# Mutating a minibinder against a Clostridium PHP domain protein

The target is a PHP domain-containing protein from Clostridium sp., possibly a single domain of it: MLMKGDFHMHSTCSDGNLSPTELVRYAKKRKVDIISLTDHNNCDGLDEAINEGKRSDIVVIPGVELSTKYKENRVHILGYFKDDSY

The starting binder has 92 residues: QSYPYPRFIFFGAPKLTKEQSLVMLSSLARLIDEHYDEQEKLHPGDAAKLRDIKRRMLEEFQKAKDAISDSKDGDEKAFARLTQKTIEILLQ

Co-folded model of the target and the binder:
């Protein structure tokens, strides 16, 4: 069976409906092996998600979704960090 | 206009196994494919431009996957090149 991942997720730290802990537990229930929490414009949930990932045996990659402007266009950028750099 | 360009940047290579890196790149490529298909429907006057951007981005994702699959190079090099290429596509 191929490994499953989800690398674009929002928690209640931005516009999602689940806490970072609940997101990780939900990913475990759905048999997802690796995730990234990518809240809009903040990293506030990353420690919580990574700690729950350790407890739940889910790999959690620290991330962020940056909402910015380039000229007239709104630009959404997904950023991913090394696990020791957040 | 309100559609994103580019959709992602890597601030360093995540510490991942080869398998995890390939899963990540495949997952992000699917997000790109879905995003630009939706943007094409919402902005039919830009359809040719959007298809071209999508094609070039998906090509760079495939090159990164191939580099990881075929090489003993660290994942960091493939992710860094991918970041640079997607930024270049945006700025054209």
């Amino acid at each position: 069976m191929l490994m499953k991942g989800d690398f674009h997720m929002h928690s209640t730290c931005s516009d999602g409906n689940l806490s970072p802990t609940e997101l990780v537990r939900y990913a475990k229930k759905r048999k997802v092996d690796i995730i990234s929490l990518t809240d809009h414009n903040n990293c506030d949930g990353l420690d919580e998600a990574i700690n729950e990932g350790k407890r739940s045996d889910i790999v959690v990659i620290p991330g962020v979704e940056l909402s910015t402007k380039y000229k007239e266009n709104r630009v959404h950028i997904l950023g991913y960090f090394k696990d020791d750099s957040y | 206009q309100s559609y994103p360009y580019p959709r992602f940047i890597f601030f360093g290579a995540p510490k991942l196994t080869k398998e995890q890196s390939l899963v990540m790149l495949s997952s992000l490529a699917r997000l790109i494919d879905e995003h630009y298909d939706e943007q094409e429907k919402l902005h039919p006057g830009d359809a040719a431009k959007l298809r071209d951007i999508k094609r070039r981005m998906l090509e760079e994702f495939q090159k990164a996957k191939d580099a990881i699959s075929d090489s003993k190079d660290g994942d960091e090099k493939a992710f860094a090149r991918l970041t640079q290429k997607t930024i270049e596509i945006l700025l054209q």

The binder's strand 1 pairs with the target strand running from Ile77 to Phe81. Its helix 1 lies against target Met3, Phe7, His8, Ile34 and Tyr80, and helix 3 reaches target Tyr70.

All structures and outcomes here come from a prediction model, not from experiment. Each candidate is compared with the parent sequence, the best design up to that point.

## Leu16→Arg

What does a positive charge do in the binder loop before helix 1?

Prediction: Computed affinity decreases sharply. Leu16 packs against target Ile61, whereas arginine only grazes Ile61 and Val59. These aliphatic residues probably make a poor home for a charge. Leucine stays.

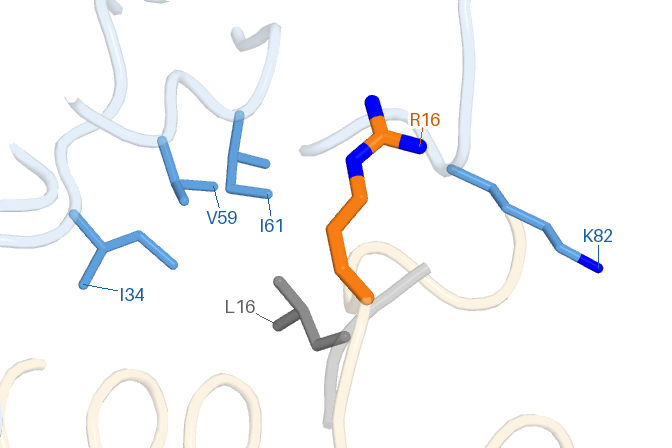
Leu16→Arg, with the old side chain gray, the new one orange, and target Ile34, Val59, Ile61 and Lys82 blue. In every panel, a dashed line is a polar contact in that particular model; the text counts only contacts that most of the models share.

## Met24→Leu

Can one hydrophobic residue replace another in helix 1?

Prediction: The calculation strongly disfavors this candidate. Met24 touches both target Phe7 and Tyr80; leucine keeps only Phe7. Methionine's longer, flexible chain seems better able to span the two rings, and it is retained.

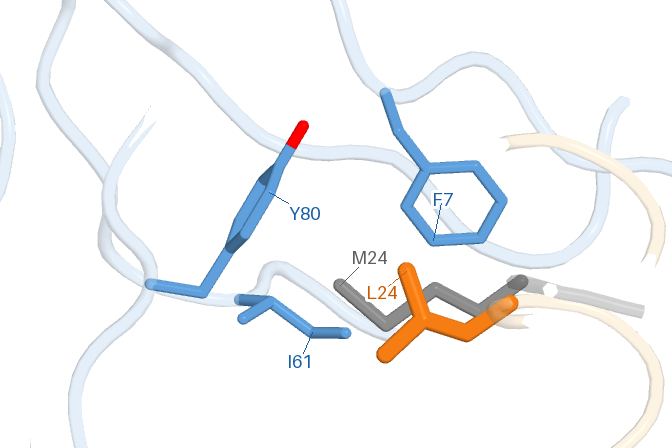
Met24→Leu beside target Phe7, Ile61 and Tyr80.

## Glu19→Asp

Does it matter if this helix 1 acid loses a methylene?

Prediction: The modelled interface is about as good as before. Glu19 rests on target Met3, which aspartate hardly reaches, and binder Phe11 loses target Phe81. Neither loss appears costly here, and the parent sequence stands.

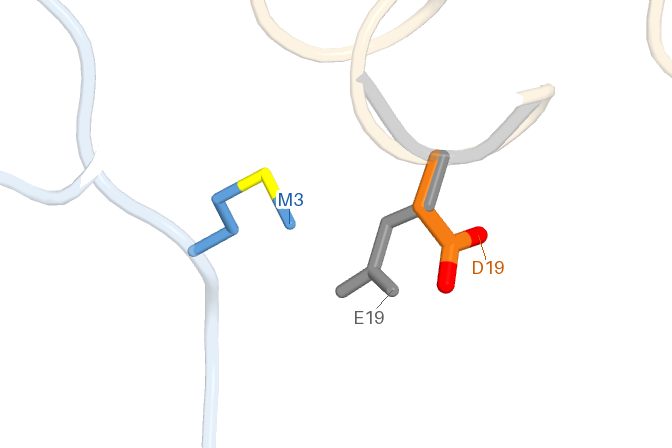
Glu19→Asp next to target Met3.

## Arg7→Ile

What follows when a branched hydrocarbon replaces arginine in strand 1?

Prediction: Modelled affinity increases. Arg7 only brushes target His8, His76 and Ile77. Isoleucine packs on Ile77 and forms backbone hydrogen bonds with His76 and Leu78, while binder Phe11 gains one with target Lys82. Beta-branched residues suit strands, which may explain the extended pairing. This candidate becomes the parent sequence.

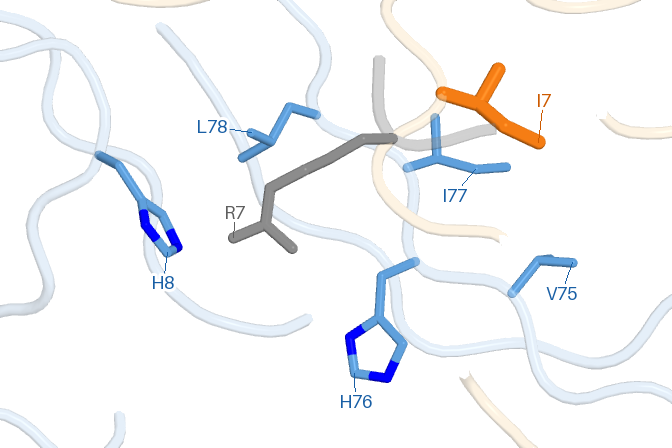
Arg7→Ile among target His8, Val75, His76, Ile77 and Leu78.

## Lys15→Val, Thr86→Gln and Leu91→Ala

How does one loop mutation fare alongside two in helix 3?

Prediction: The calculation favors the combination. Val15 packs against target Asp83, which lysine scarcely met. Ala91 keeps leucine's contact with target Tyr70 and adds a backbone hydrogen bond to Lys71. Position 86 has no steady target contact either way. The credit cannot be divided, and all three are carried forward.

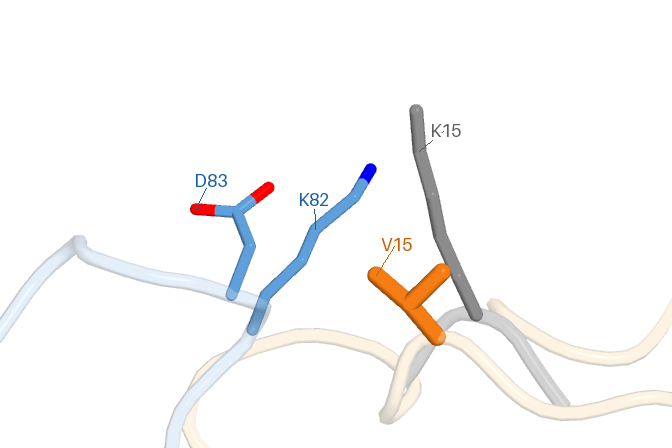
Lys15→Val near target Lys82 and Asp83.

## Ile9→Phe and Phe11→Ala

Suppose strand 1 gains a ring at one position and loses one at another?

Prediction: The modelled interface deteriorates greatly. Both positions keep their backbone hydrogen bonds, and Ala11 still touches target Phe81. However, Phe9 lacks isoleucine's packing on target Ile77, and binder Ile7 loses that contact too. Backbone pairing apparently needs well-fitted side chains as well. Both mutations are dropped.

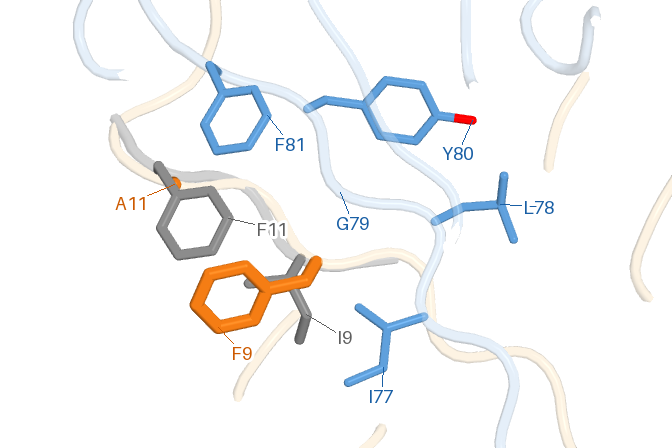
Ile9→Phe and Phe11→Ala along target Ile77 to Phe81.

## Gln20→Val

Would a small hydrophobic residue suit this position in helix 1?

Prediction: Computed affinity is much lower. Valine touches target Met3 and Ile34 just as glutamine does, and target Ile61 trades binder Pro14 for Met24, so the contacts offer little explanation. Valine's shorter reach or poor helix propensity may contribute. Gln20 remains.

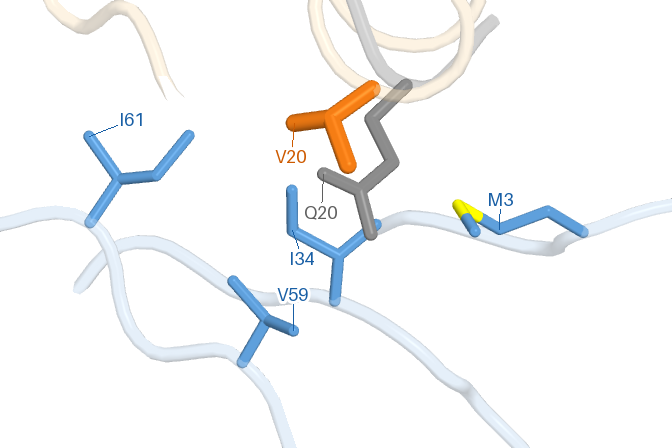
Gln20→Val facing target Met3, Ile34, Val59 and Ile61.

## Phe11→Leu, Glu76→His and Ala91→Ser

What happens when strand 1 and helix 3 change together?

Prediction: This candidate is disfavored by the calculation. Leu11 packs on target Tyr80 but loses phenylalanine's contact with Phe81 and its backbone bonds to Tyr80 and Lys82. Binder Glu76's salt bridge to target Lys82 disappears, and Ser91 releases target Tyr70 and Lys71. Any of these losses could matter, and the parent sequence is kept.

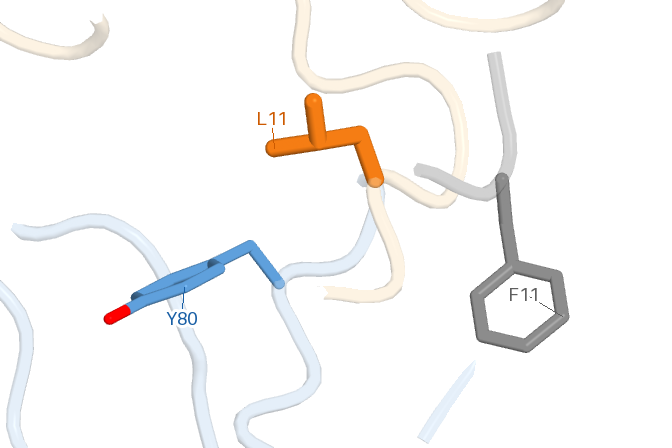
Phe11→Leu near target Tyr80, with the old binder laid onto the new pose.

## Gln20→Glu and Ala91→Trp

How do an acid in helix 1 and a large ring in helix 3 perform?

Prediction: The modelled interface improves. Glu20 preserves glutamine's packing on target Met3 and Ile34. Trp91 gives up the backbone bond to target Lys71 but covers Val75 as well as Tyr70, plausibly burying more hydrophobic surface. Neither mutation is tested alone, and both enter the parent sequence.

Strand 1 also sits one residue out of its earlier register: binder Phe8 now bonds to target His76 and Leu78, and Phe10 to Leu78 and Tyr80.

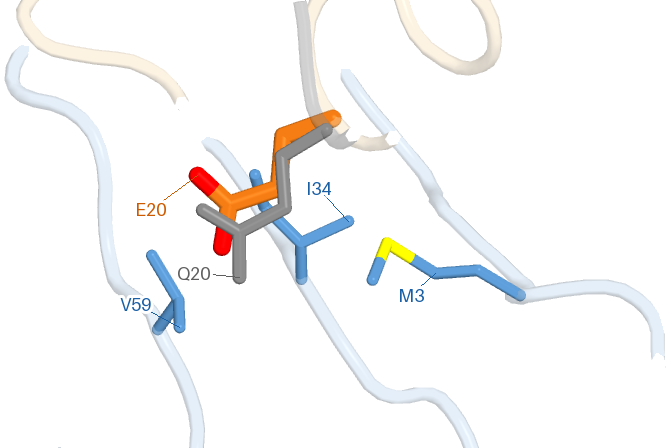
Gln20→Glu beside target Met3, Ile34 and Val59.

## Phe10→Glu, Pro14→Ala and Glu19→Asp

What comes of a charge in strand 1, with smaller residues in the loop and helix 1?

Prediction: Modelled affinity decreases steeply. Glu10 loses phenylalanine's backbone pairing and its packing on target Phe81, only skimming Tyr80. Ala14 abandons proline's contact with Tyr80, and Asp19 hardly reaches target Met3. Since Asp19 alone made little difference in an earlier parent sequence, suspicion falls on the other two. None is adopted.

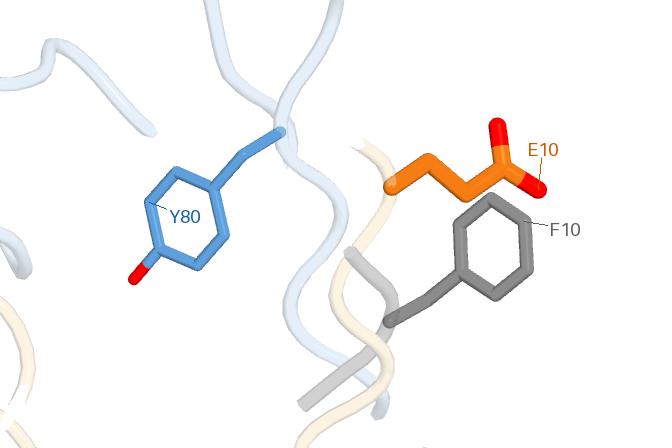
Phe10→Glu near target Tyr80, with the old binder laid onto the new pose.

## Tyr5→Arg, Ile9→Leu and Glu19→Ser

How does the binder respond to mutations before, within and beyond strand 1?

Prediction: The calculation disfavors them by a wide margin. Arg5 exchanges tyrosine's packing on target Arg74 and His76 for backbone bonds to them and a contact with Asn73. Leu9 bonds to target Leu78 and Tyr80, where isoleucine packed, and touches Ile77. Ser19 nearly loses target Met3. The strand seems to slip back to its former register, though no single cause is isolated. The parent sequence holds.

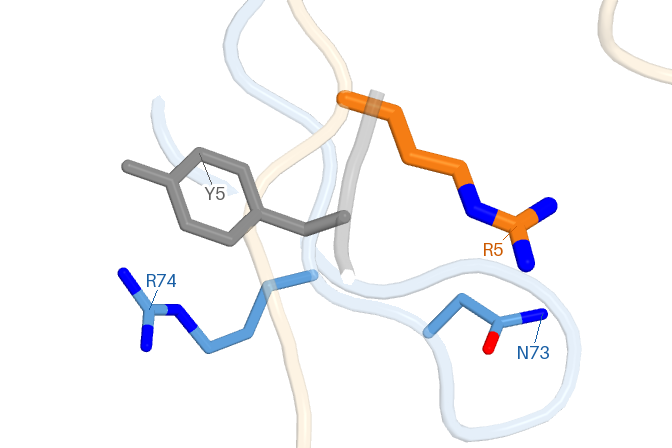
Tyr5→Arg by target Asn73 and Arg74, with the old binder laid onto the new pose.

## Pro14→Tyr, Met24→Arg and Leu28→His

Is there room for polar side chains at one loop and two helix 1 positions?

Prediction: Computed affinity is far lower, and the model cannot place the binder reliably. All three original residues pack on target Tyr80, with Met24 also touching Phe7. Bulkier or more polar replacements probably disrupt this hydrophobic cluster. The candidate is set aside.

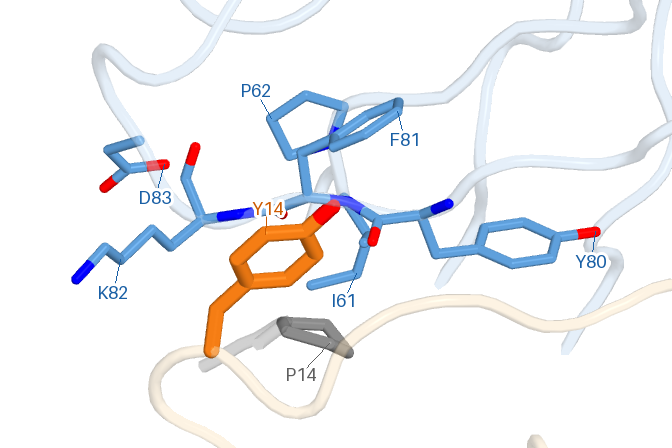
Pro14→Tyr, laid onto the earlier pose, near target Ile61, Pro62 and Tyr80 to Asp83.

## Ala13→Pro and Glu20→Gln

What if the loop stiffens while position 20 returns to glutamine?

Prediction: The modelled interface deteriorates markedly. Ala13 lightly touches target Tyr80, Phe81 and Lys82; proline brushes only Lys82, and binder Phe10 loses Phe81. Gln20 keeps glutamate's contacts with target Met3 and Ile34. Proline may distort the strand's exit, but the lost charge could also count. Neither mutation is kept.

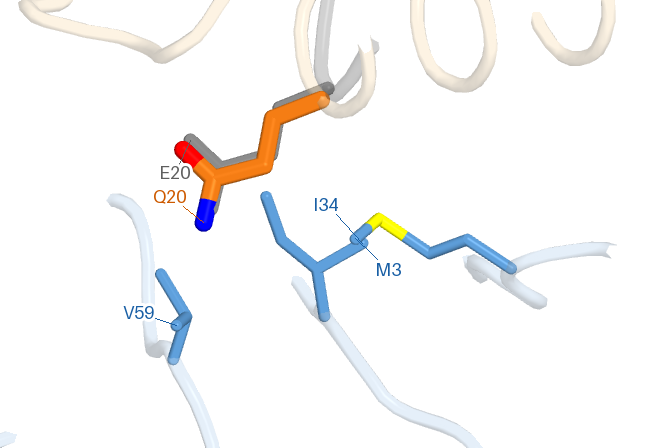
Glu20→Gln facing target Met3, Ile34 and Val59.

## Glu20→Ala and Leu28→Met

How does helix 1 take one shorter and one more flexible side chain?

Prediction: Modelled affinity decreases greatly. Ala20 retains target Met3 but loses Ile34, while Met28 packs on target Tyr80 as leucine does. Binder Ile7 also loses target Leu78. Together with Val20, this suggests that position 20 needs length, although Met28 may share the blame. The parent sequence is unchanged.

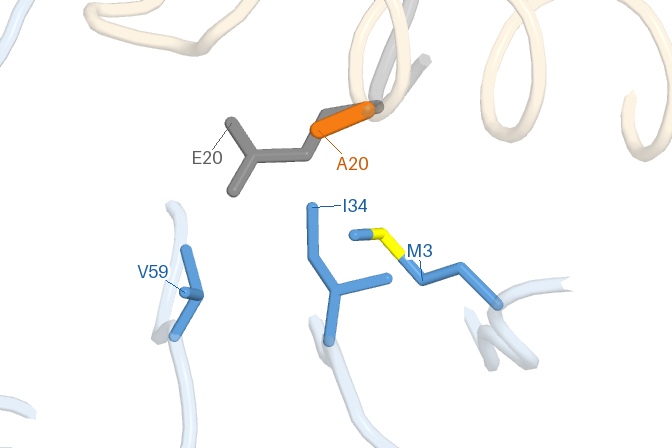
Glu20→Ala beside target Met3, Ile34 and Val59.

## Leu28→Tyr

Can an aromatic ring stand in for this helix 1 leucine?

Prediction: The calculation strongly disfavors it and finds no dependable binding pose. Leu28 packs against target Tyr80, where a rigid, hydroxyl-bearing ring may be too large or too polar. Leucine is retained.

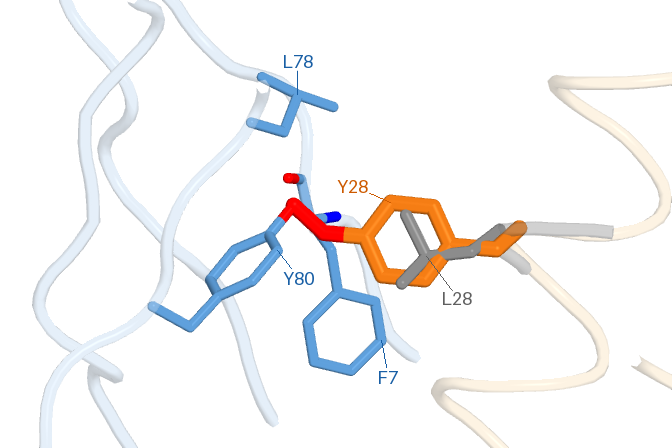
Leu28→Tyr near target Phe7, Leu78 and Tyr80.

## Tyr5→Phe and Ala13→Phe

What does phenylalanine do in the loops flanking strand 1?

Prediction: Computed affinity is substantially lower. Tyr5 packs on target Arg74 and His76, but Phe5 only grazes them and Val75. Phe13, like alanine, makes just glancing contacts, with target Tyr80 and Lys82. Either the missing hydroxyl or the added bulk could be responsible, and both mutations are discarded.

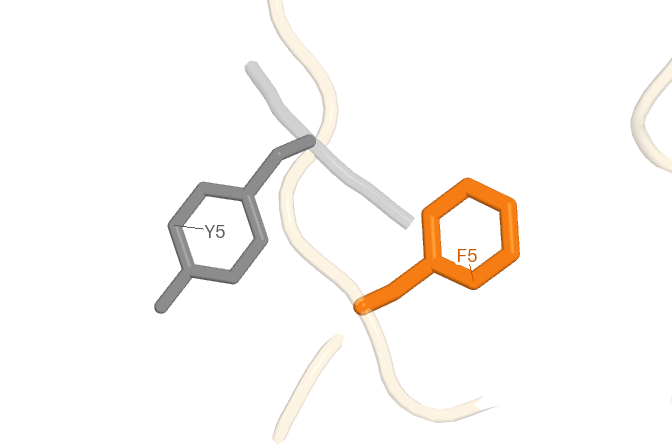
Tyr5→Phe, with the old binder laid onto the new pose and no target residue close enough to draw.

## Phe8→Leu

Does this strand 1 position need its ring?

Prediction: Modelled affinity is essentially unchanged. Leucine preserves the backbone bonds to target His76 and Leu78 and the packing on Ile77, so an aliphatic side chain appears sufficient. The parent sequence keeps Phe8.

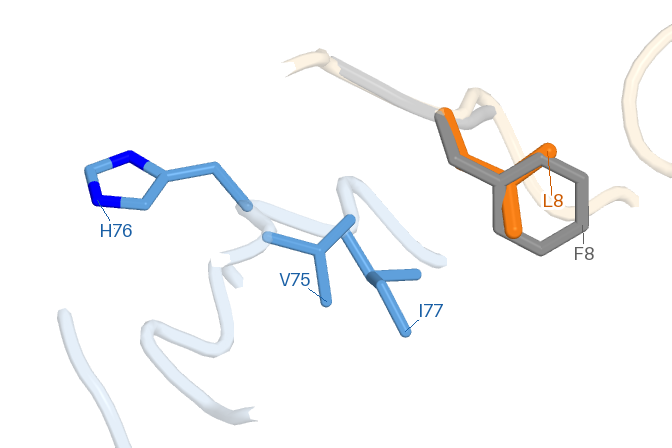
Phe8→Leu against target Val75, His76 and Ile77.

## What the predictions favor

The best design carries Arg7→Ile, Lys15→Val, Gln20→Glu, Thr86→Gln and Leu91→Trp. Its modelled interface is confident and far better than the starting one.

Its sequence is: QSYPYPIFIFFGAPVLTKEESLVMLSSLARLIDEHYDEQEKLHPGDAAKLRDIKRRMLEEFQKAKDAISDSKDGDEKAFARLTQKQIEILWQ

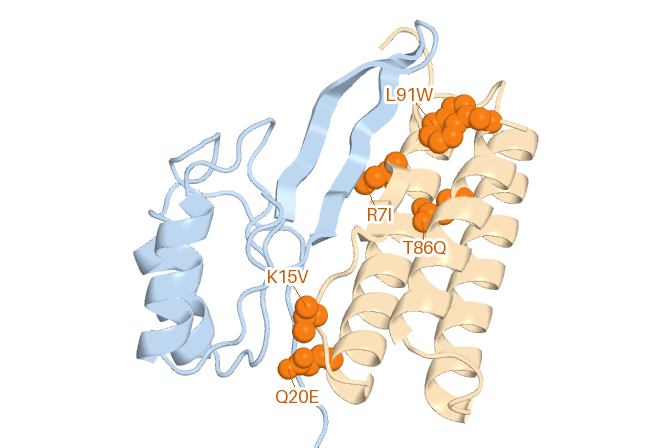
The final complex, with the target pale blue, the binder pale orange and side chains that differ from the start as orange spheres.

The predictions favor a hydrophobic binder strand paired with target His76, Leu78 and Tyr80, here through the backbones of Pro6, Phe8, Phe10 and Gly12. Isoleucine suits binder positions 7 and 9, and position 8 accepts phenylalanine or leucine. At the edge of the site, binder Tyr5 lies on target Arg74 and His76, and Trp91 covers target Tyr70 and Val75.

Beside the strand, the model prefers closely fitted nonpolar residues: binder Leu16 on target Ile61, Met24 across Phe7 and Tyr80, and Pro14 and Leu28 on Tyr80. Binder position 20 seems to need a long side chain such as glutamate against target Met3 and Ile34, whereas position 19 tolerates a shorter acid.

The clearest substitutions to avoid, each disfavored on its own, are arginine at binder position 16, leucine at 24, valine at 20 and tyrosine at 28. Combined mutations also caution against charge at position 10 and proline or bulk at 13.